Interviewer: An aspartate sits on a target helix, its charge right beside a patch of hydrophobic side chains. The target is a VapC family toxin from an Actinomyces type II toxin-antitoxin system: MIVLDTNVISEPLRPSPDAAVVQWLDKQHPDTLFITTLTVAELRAGIAALAPGRRRTVLNERIEDTVLPAFADRILPFDSAAAHSWALIQTKARAEGRPLPVMDSLIAAIAHSRGYALATRNVKDFTEVDIKILNPWRV

The starting nanobody, numbered sequentially along its chain, is: EVKLVESGGGLVQPGGSLRLSCAASGSIRSFIKIGWYRQTPGKQRDLVADINIRGKIKYGDSVKGRFTISRDNTKNTVYLQMNSLKPEDTAVYYCYGIRFTLVPYWGQGTQVTVSS

The two are predicted to dock like this:
Amino acid sequence: MIVLDTNVISEPLRPSPDAAVVQWLDKQHPDTLFITTLTVAELRAGIAALAPGRRRTVLNERIEDTVLPAFADRILPFDSAAAHSWALIQTKARAEGRPLPVMDSLIAAIAHSRGYALATRNVKDFTEVDIKILNPWRV
Amino acid sequence: EVKLVESGGGLVQPGGSLRLSCAASGSIRSFIKIGWYRQTPGKQRDLVADINIRGKIKYGDSVKGRFTISRDNTKNTVYLQMNSLKPEDTAVYYCYGIRFTLVPYWGQGTQVTVSS
Repeated sequence: MIVLDTNVISEPLRPSPDAAVVQWLDKQHPDTLFITTLTVAELRAGIAALAPGRRRTVLNERIEDTVLPAFADRILPFDSAAAHSWALIQTKARAEGRPLPVMDSLIAAIAHSRGYALATRNVKDFTEVDIKILNPWRV
Repeated sequence: EVKLVESGGGLVQPGGSLRLSCAASGSIRSFIKIGWYRQTPGKQRDLVADINIRGKIKYGDSVKGRFTISRDNTKNTVYLQMNSLKPEDTAVYYCYGIRFTLVPYWGQGTQVTVSS
């Protein structure tokens, strides 16, 4: 079971997606992939920030009609168990003098609380965290 | 590599029925969306129907109520039941599928001709 961070799931939406990420996603079974409500929020905020027009409409349709429905039962909330995991992650990061970006730390906490792997480009941010990290850019 | 192969096209009289099949060489469950487009000469491909991994179905406006899409995961096959066929349904029908890569896989197409 793998939680995808926002950068991983959004990579295919870019004009020239990274070939390693595309190949990695193509090898996965959809049933094993998860996203978070935080990723849903980030994707929707990104669309809302675009000017009205064809680009915004096309991206909104790809996200809302194709990508997000594929995850329906596999969109994980930030719950009490994730809050406990977040406190552990933040405590370790502070002890090491390495502040974590808030959104990345919340997503990682959800993955940690479930015992799931995290797919992310930001391997360095989580080297001291007890979580399996997968980097689709360096497979 | 995944291939999509259509079958069931042919010649039919107006008001008749056909059933198209699309077989996947790999697991059909690897597609987050799968379905059918059609194309008449000189025009772009138009959506006929698709079904996502959760079973949500979308139909093109011109086929609603006449066509039914279905999926059989055990046979790795998607079907298009076409009823009350009209001459304007004449086209090449393409199976397509999308994974998380968002790059569509296309079949070779099967001709459907509705003529008296």

How do they meet?

Designer: That aspartate, Asp26, faces the binder's CDR3, while CDR1 and CDR2 lie around the target's Pro30 and Ala70. Every structure and binding effect here is computed, not measured. Each design is compared with the reference, the best so far.

Interviewer: Would R29E+F100S count as affinity-maturing?

Designer: No, predicted affinity erodes sharply, and no reliable pose emerges. In CDR1, Arg29 pairs with the target's Asp31, which glutamate could repel. In CDR3, serine removes a ring nestled against the target's Ile9, Pro30, Leu33, Ala70 and Phe71. Either could be responsible.

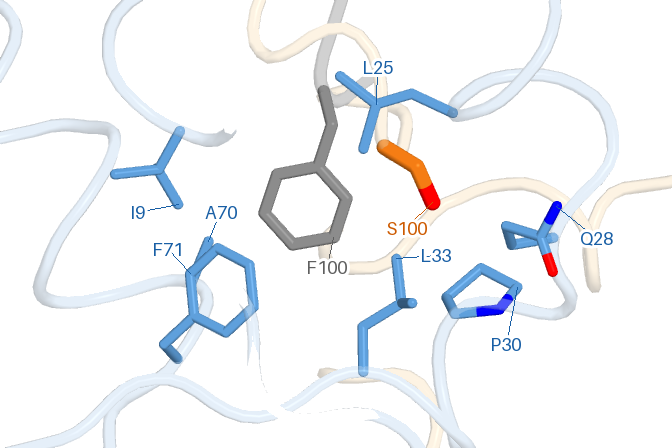
F100S near the target's Ile9, Leu33 and Phe71, with the old side chain gray, the new one orange and target residues blue. Only one of the repeated predictions is pictured each time, with dashes for its possible hydrogen bonds; the discussion ignores those that don't recur across predictions.

Interviewer: Would R99Q+T101F lose grip on the target?

Designer: Yes, its modelled grip loosens greatly, leaving the pose uncertain. Both sit in CDR3. Glutamine cannot keep Arg99's salt bridge to the target's Asp26, and phenylalanine may crowd the spot where Thr101 meets the target's Val22 and Asp26.

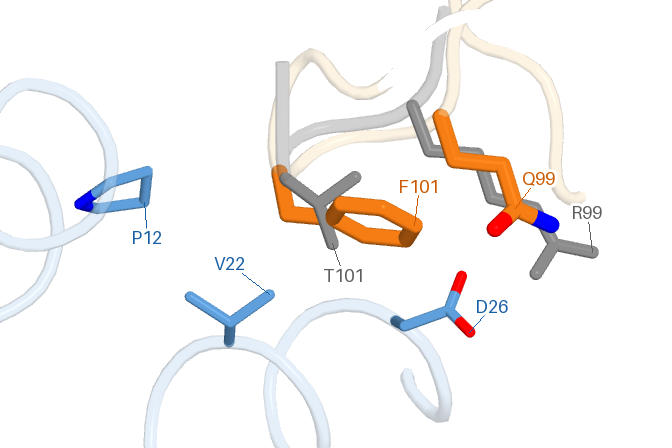
R99Q+T101F beside the target's Val22 and Asp26.

Interviewer: Should I prioritize I32F?

Designer: No, predicted binding falls. Ile32 in CDR1 rests against the target's Pro30, Thr66 and Ala70. A ring may be too bulky there, though no dependable pose is available to confirm that.

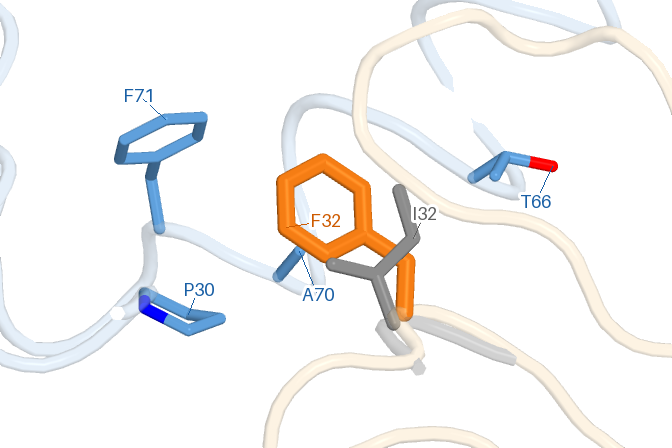
I32F among the target's Pro30, Thr66 and Ala70.

Interviewer: Does R99A mature affinity?

Designer: No, computed affinity drops steeply, with no convincing pose. This lone substitution removes both packing and a salt bridge with the target's Asp26, suggesting that a long, positive side chain matters here.

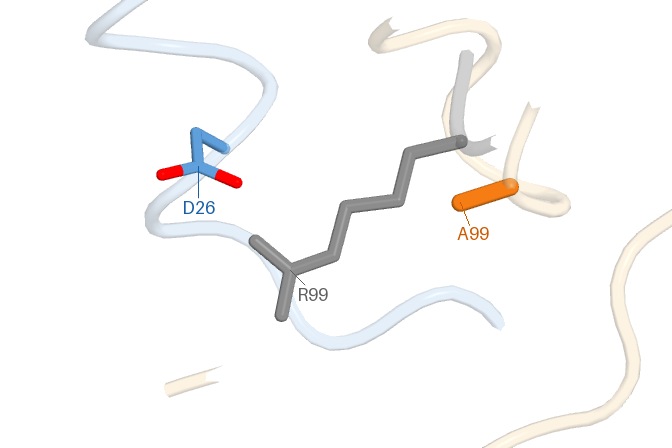
R99A next to the target's Asp26.

Interviewer: Would I53A loosen the grip?

Designer: No, the predicted grip tightens, and this becomes the reference. Ile53 in CDR2 touches the target's Pro30 and Ala70; alanine keeps only Ala70. However, the binder's Asn52 gains a hydrogen bond to the target's Asp65 backbone, and its Lys58 a salt bridge to Glu61. The loop may be settling differently.

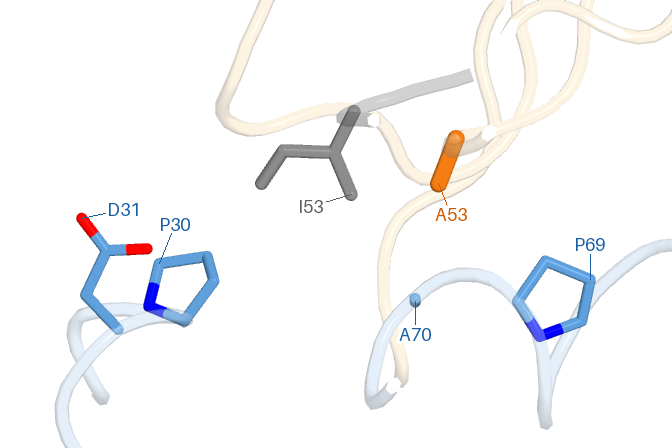
I53A near the target's Pro30 and Ala70.

Interviewer: Is I98V+T101S worth prioritizing?

Designer: Yes, predicted binding rises, so both substitutions carry forward. In CDR3, Val98 only grazes the target's Thr66, where isoleucine has no steady contact. Ser101 retains threonine's contact with the target's Val22 and adds hydrogen bonds to Asp26 through backbone and side chain. The binder's Phe100 also reaches the target's Leu25. Those bonds plausibly help, but neither substitution is tested alone.

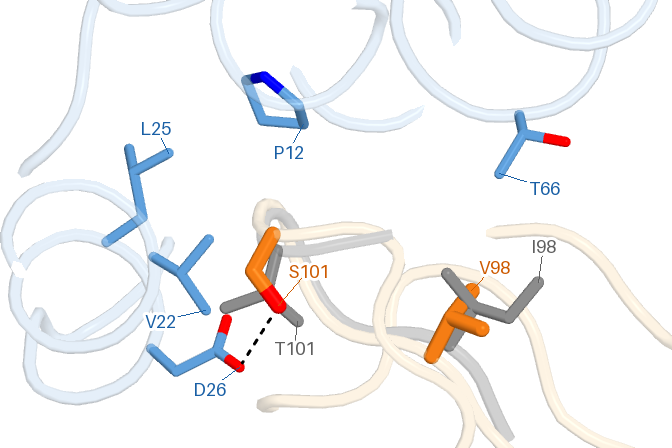
I98V+T101S with the target's Val22, Asp26 and Thr66.

Interviewer: Would R29S+S30K+R99K improve affinity?

Designer: No, modelled affinity stays about flat, and the reference stands. In CDR1, the binder's Arg29 now merely brushes the target's Pro30, as does its serine replacement, while Lys30 packs there more fully than Ser30. Lys99 still lies against the target's Asp26 but lacks arginine's hydrogen bond to its backbone. Small gains and losses may cancel.

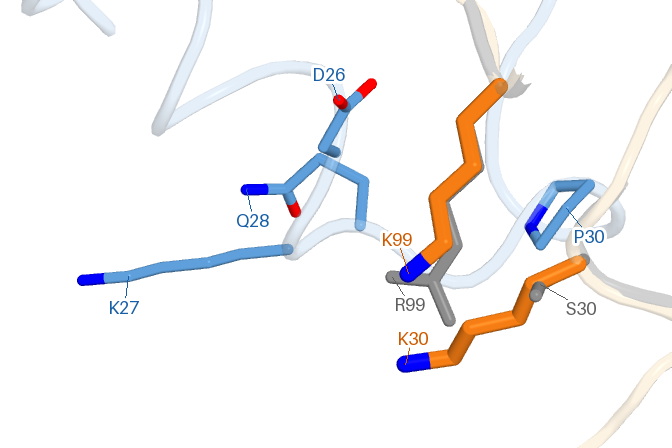
S30K and R99K near the target's Asp26 and Pro30.

Interviewer: Would I32N+L102N lose grip?

Designer: Yes, its predicted grip loosens. Asn32 keeps the target's Ala70 but loses Thr66. In CDR3, Leu102 covers the target's Pro12, Leu13, Arg62 and Val67, whereas asparagine retains only Arg62. The binder's Tyr105 also loses its hydrogen bond to Asp26. Polar amides probably suit these largely nonpolar surfaces poorly.

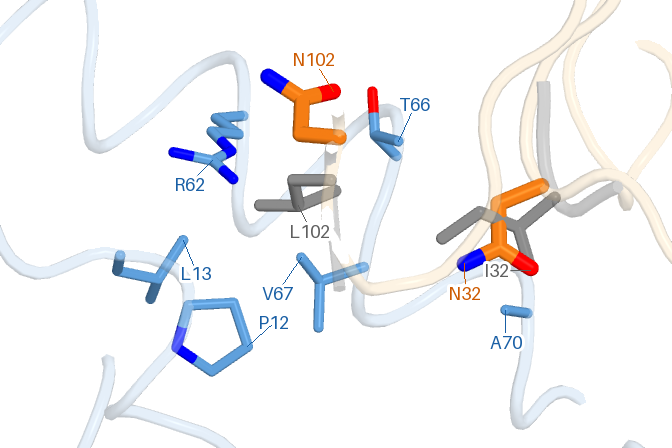
I32N+L102N with the target's Pro12, Leu13, Thr66 and Val67.

Interviewer: Should N52T+R54H+R99K be a priority?

Designer: No, computed binding falls a long way. In CDR2, Thr52 gives up the hydrogen bond to the target's Asp65 backbone, and Lys99 loses the one to Asp26. His54 trades arginine's contact with the target's Pro69 for hydrogen bonds to Arg74 and the Ala70 backbone. Since R99K appears in a neutral design, I suspect CDR2, though the contacts don't explain so large a drop.

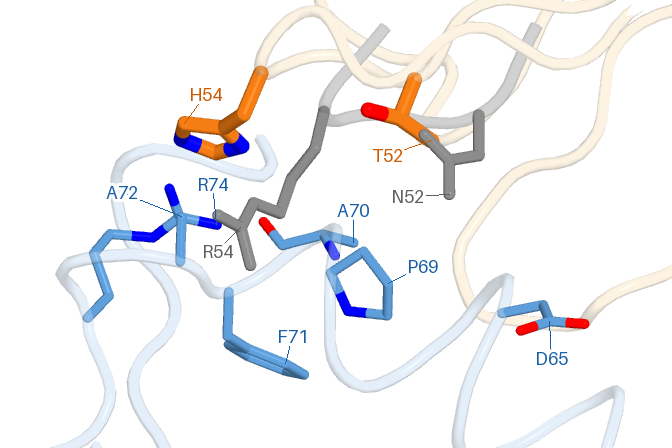
N52T and R54H near the target's Asp65, Ala70 and Arg74.

Interviewer: Is K33T+F100Y affinity-maturing?

Designer: No, predicted affinity erodes. Tyr100 preserves phenylalanine's packing and adds hydrogen bonds to the target's Asp26, Ala70 and Arg74. In CDR1, Thr33 scarcely reaches the target's Thr66, which Lys33 both packs against and hydrogen-bonds. That loss may be the cost, or partly burying tyrosine's hydroxyl may be.

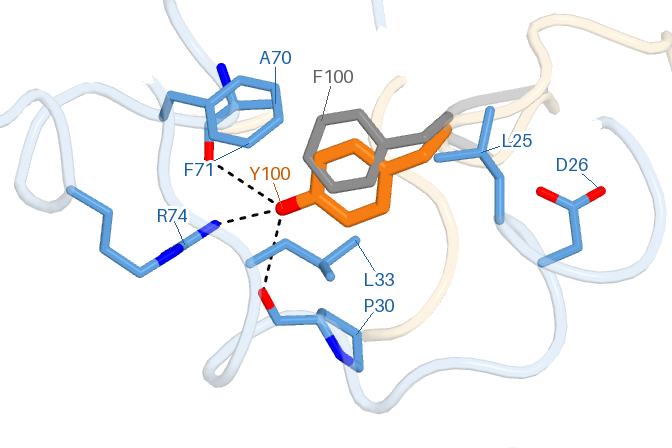
F100Y among the target's Leu25, Ala70, Phe71 and Arg74.

Interviewer: Would R29K+S30M+K56R weaken the grip?

Designer: No, the modelled grip tightens, making this the reference. Met30 lies against the target's His29 and Pro30, where serine hardly touches Pro30. Lys29 stays marginal, and Arg56 in CDR2 keeps lysine's salt bridge to the target's Asp65, which the binder's Lys33 now also pairs with. Both added packing and added charge pairing could contribute.

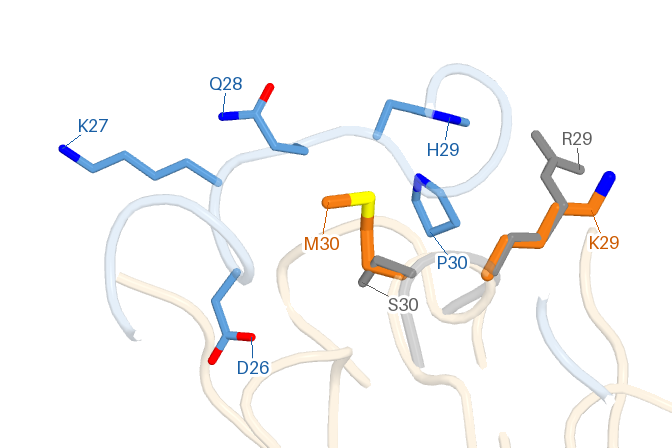
R29K and S30M beside the target's His29 and Pro30.

Interviewer: Should I prioritize N52S+R99K+S101N?

Designer: No, expected binding falls. Ser52 loses the bond to the target's Asp65. Asn101 bonds to the target's Val22 backbone and touches Leu25, but abandons serine's bonds to Asp26. Lys99 gains a salt bridge to Asp26, which apparently cannot offset the losses.

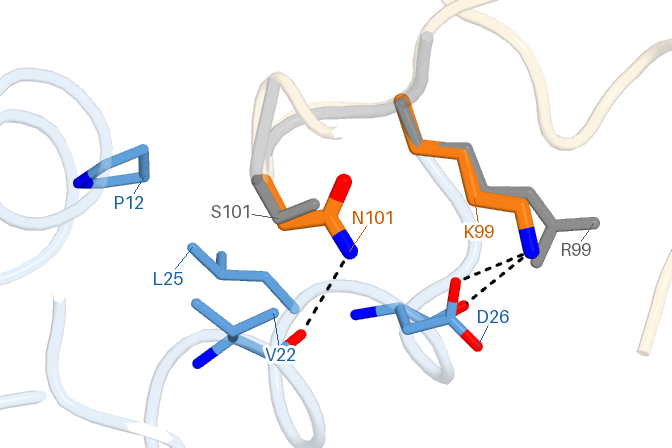
R99K and S101N with the target's Val22, Leu25 and Asp26.

Interviewer: Does M30K mature affinity?

Designer: No, computed affinity erodes. Lysine keeps the target's Pro30 and hydrogen-bonds to the Lys27 backbone, but loses His29. As the only substitution, it suggests that methionine's uncharged packing is worth more here than that bond.

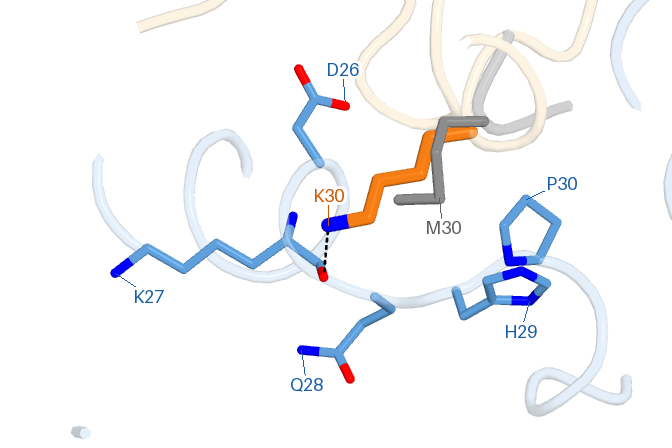
M30K near the target's Lys27, His29 and Pro30.

Interviewer: Would R54I+F100G+V103D lose grip?

Designer: Yes, the predicted grip loosens. Gly100 forfeits all the ring's packing, offering just a backbone hydrogen bond to the target's Asp26. Ile54 keeps the target's Pro69 but loses Ala72, and Asp103 in CDR3 largely gives up valine's contact with the target's Val22. Lost nonpolar contact is the likely cause, though its share at each position is unclear.

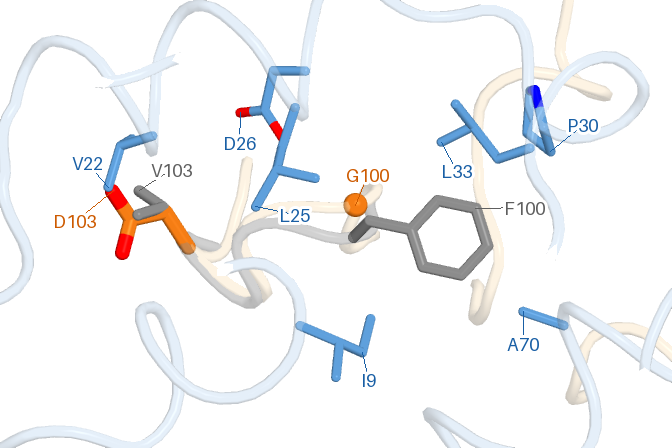
F100G and V103D with the target's Val22, Leu25, Leu33 and Ala70.

Interviewer: Is there reason to prioritize A53Y+R54H+S101G?

Designer: No particular reason; predicted binding is about unchanged, and the reference stays. Tyr53 leaves the target's Ala70 for Pro30 and Asp31, hydrogen-bonding to the latter, while His54 shifts from Pro69 to Ala70. Gly101 keeps only its backbone bond to the target's Asp26, and the binder's Asn52 loses its bond to Asp65. These may balance, so small size is not a firm rule at binder position 53.

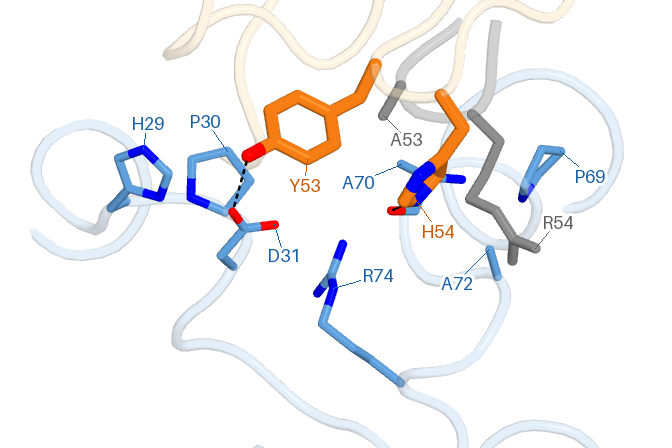
A53Y and R54H near the target's Pro30, Asp31 and Ala70, with the old binder laid onto the new pose.

Interviewer: Which design is best overall?

Designer: The one carrying R29K+S30M+I53A+K56R+I98V+T101S, predicted to bind far better than the start, with a confidently modelled interface: EVKLVESGGGLVQPGGSLRLSCAASGSIKMFIKIGWYRQTPGKQRDLVADINARGRIKYGDSVKGRFTISRDNTKNTVYLQMNSLKPEDTAVYYCYGVRFSLVPYWGQGTQVTVSS

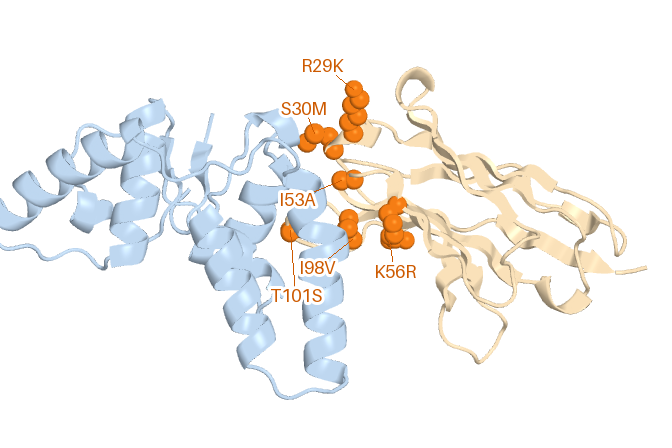
The final complex, with the target pale blue, the binder pale orange and side chains that differ from the start as orange spheres.

Interviewer: What does this target want from a binder?

Designer: The predictions favor a hydrophobic center bordered by hydrogen bonds and positive charge. The binder's Phe100 covers the target's Leu25, Pro30, Leu33, Ala70 and Phe71. Around it, they favor nonpolar side chains at binder positions 30, 32 and 102: methionine, isoleucine and leucine. Alanine beats isoleucine at 53.

The target's Asp26 is best served by a long, positive side chain at 99, with Ser101 and Tyr105 supplying hydrogen bonds. The binder's Lys33, Arg56 and Lys58 meet the acidic edge at Glu61 and Asp65, where Asn52 bonds to the backbone.

The predictions argue against alanine at 99, phenylalanine at 32 and lysine in place of Met30. Less certainly, because the substitutions come in combinations, they disfavor stripping the ring from 100, making 32 or 102 polar, and shortening 33 or 52. Extra hydrogen bonds alone do not guarantee better predicted binding.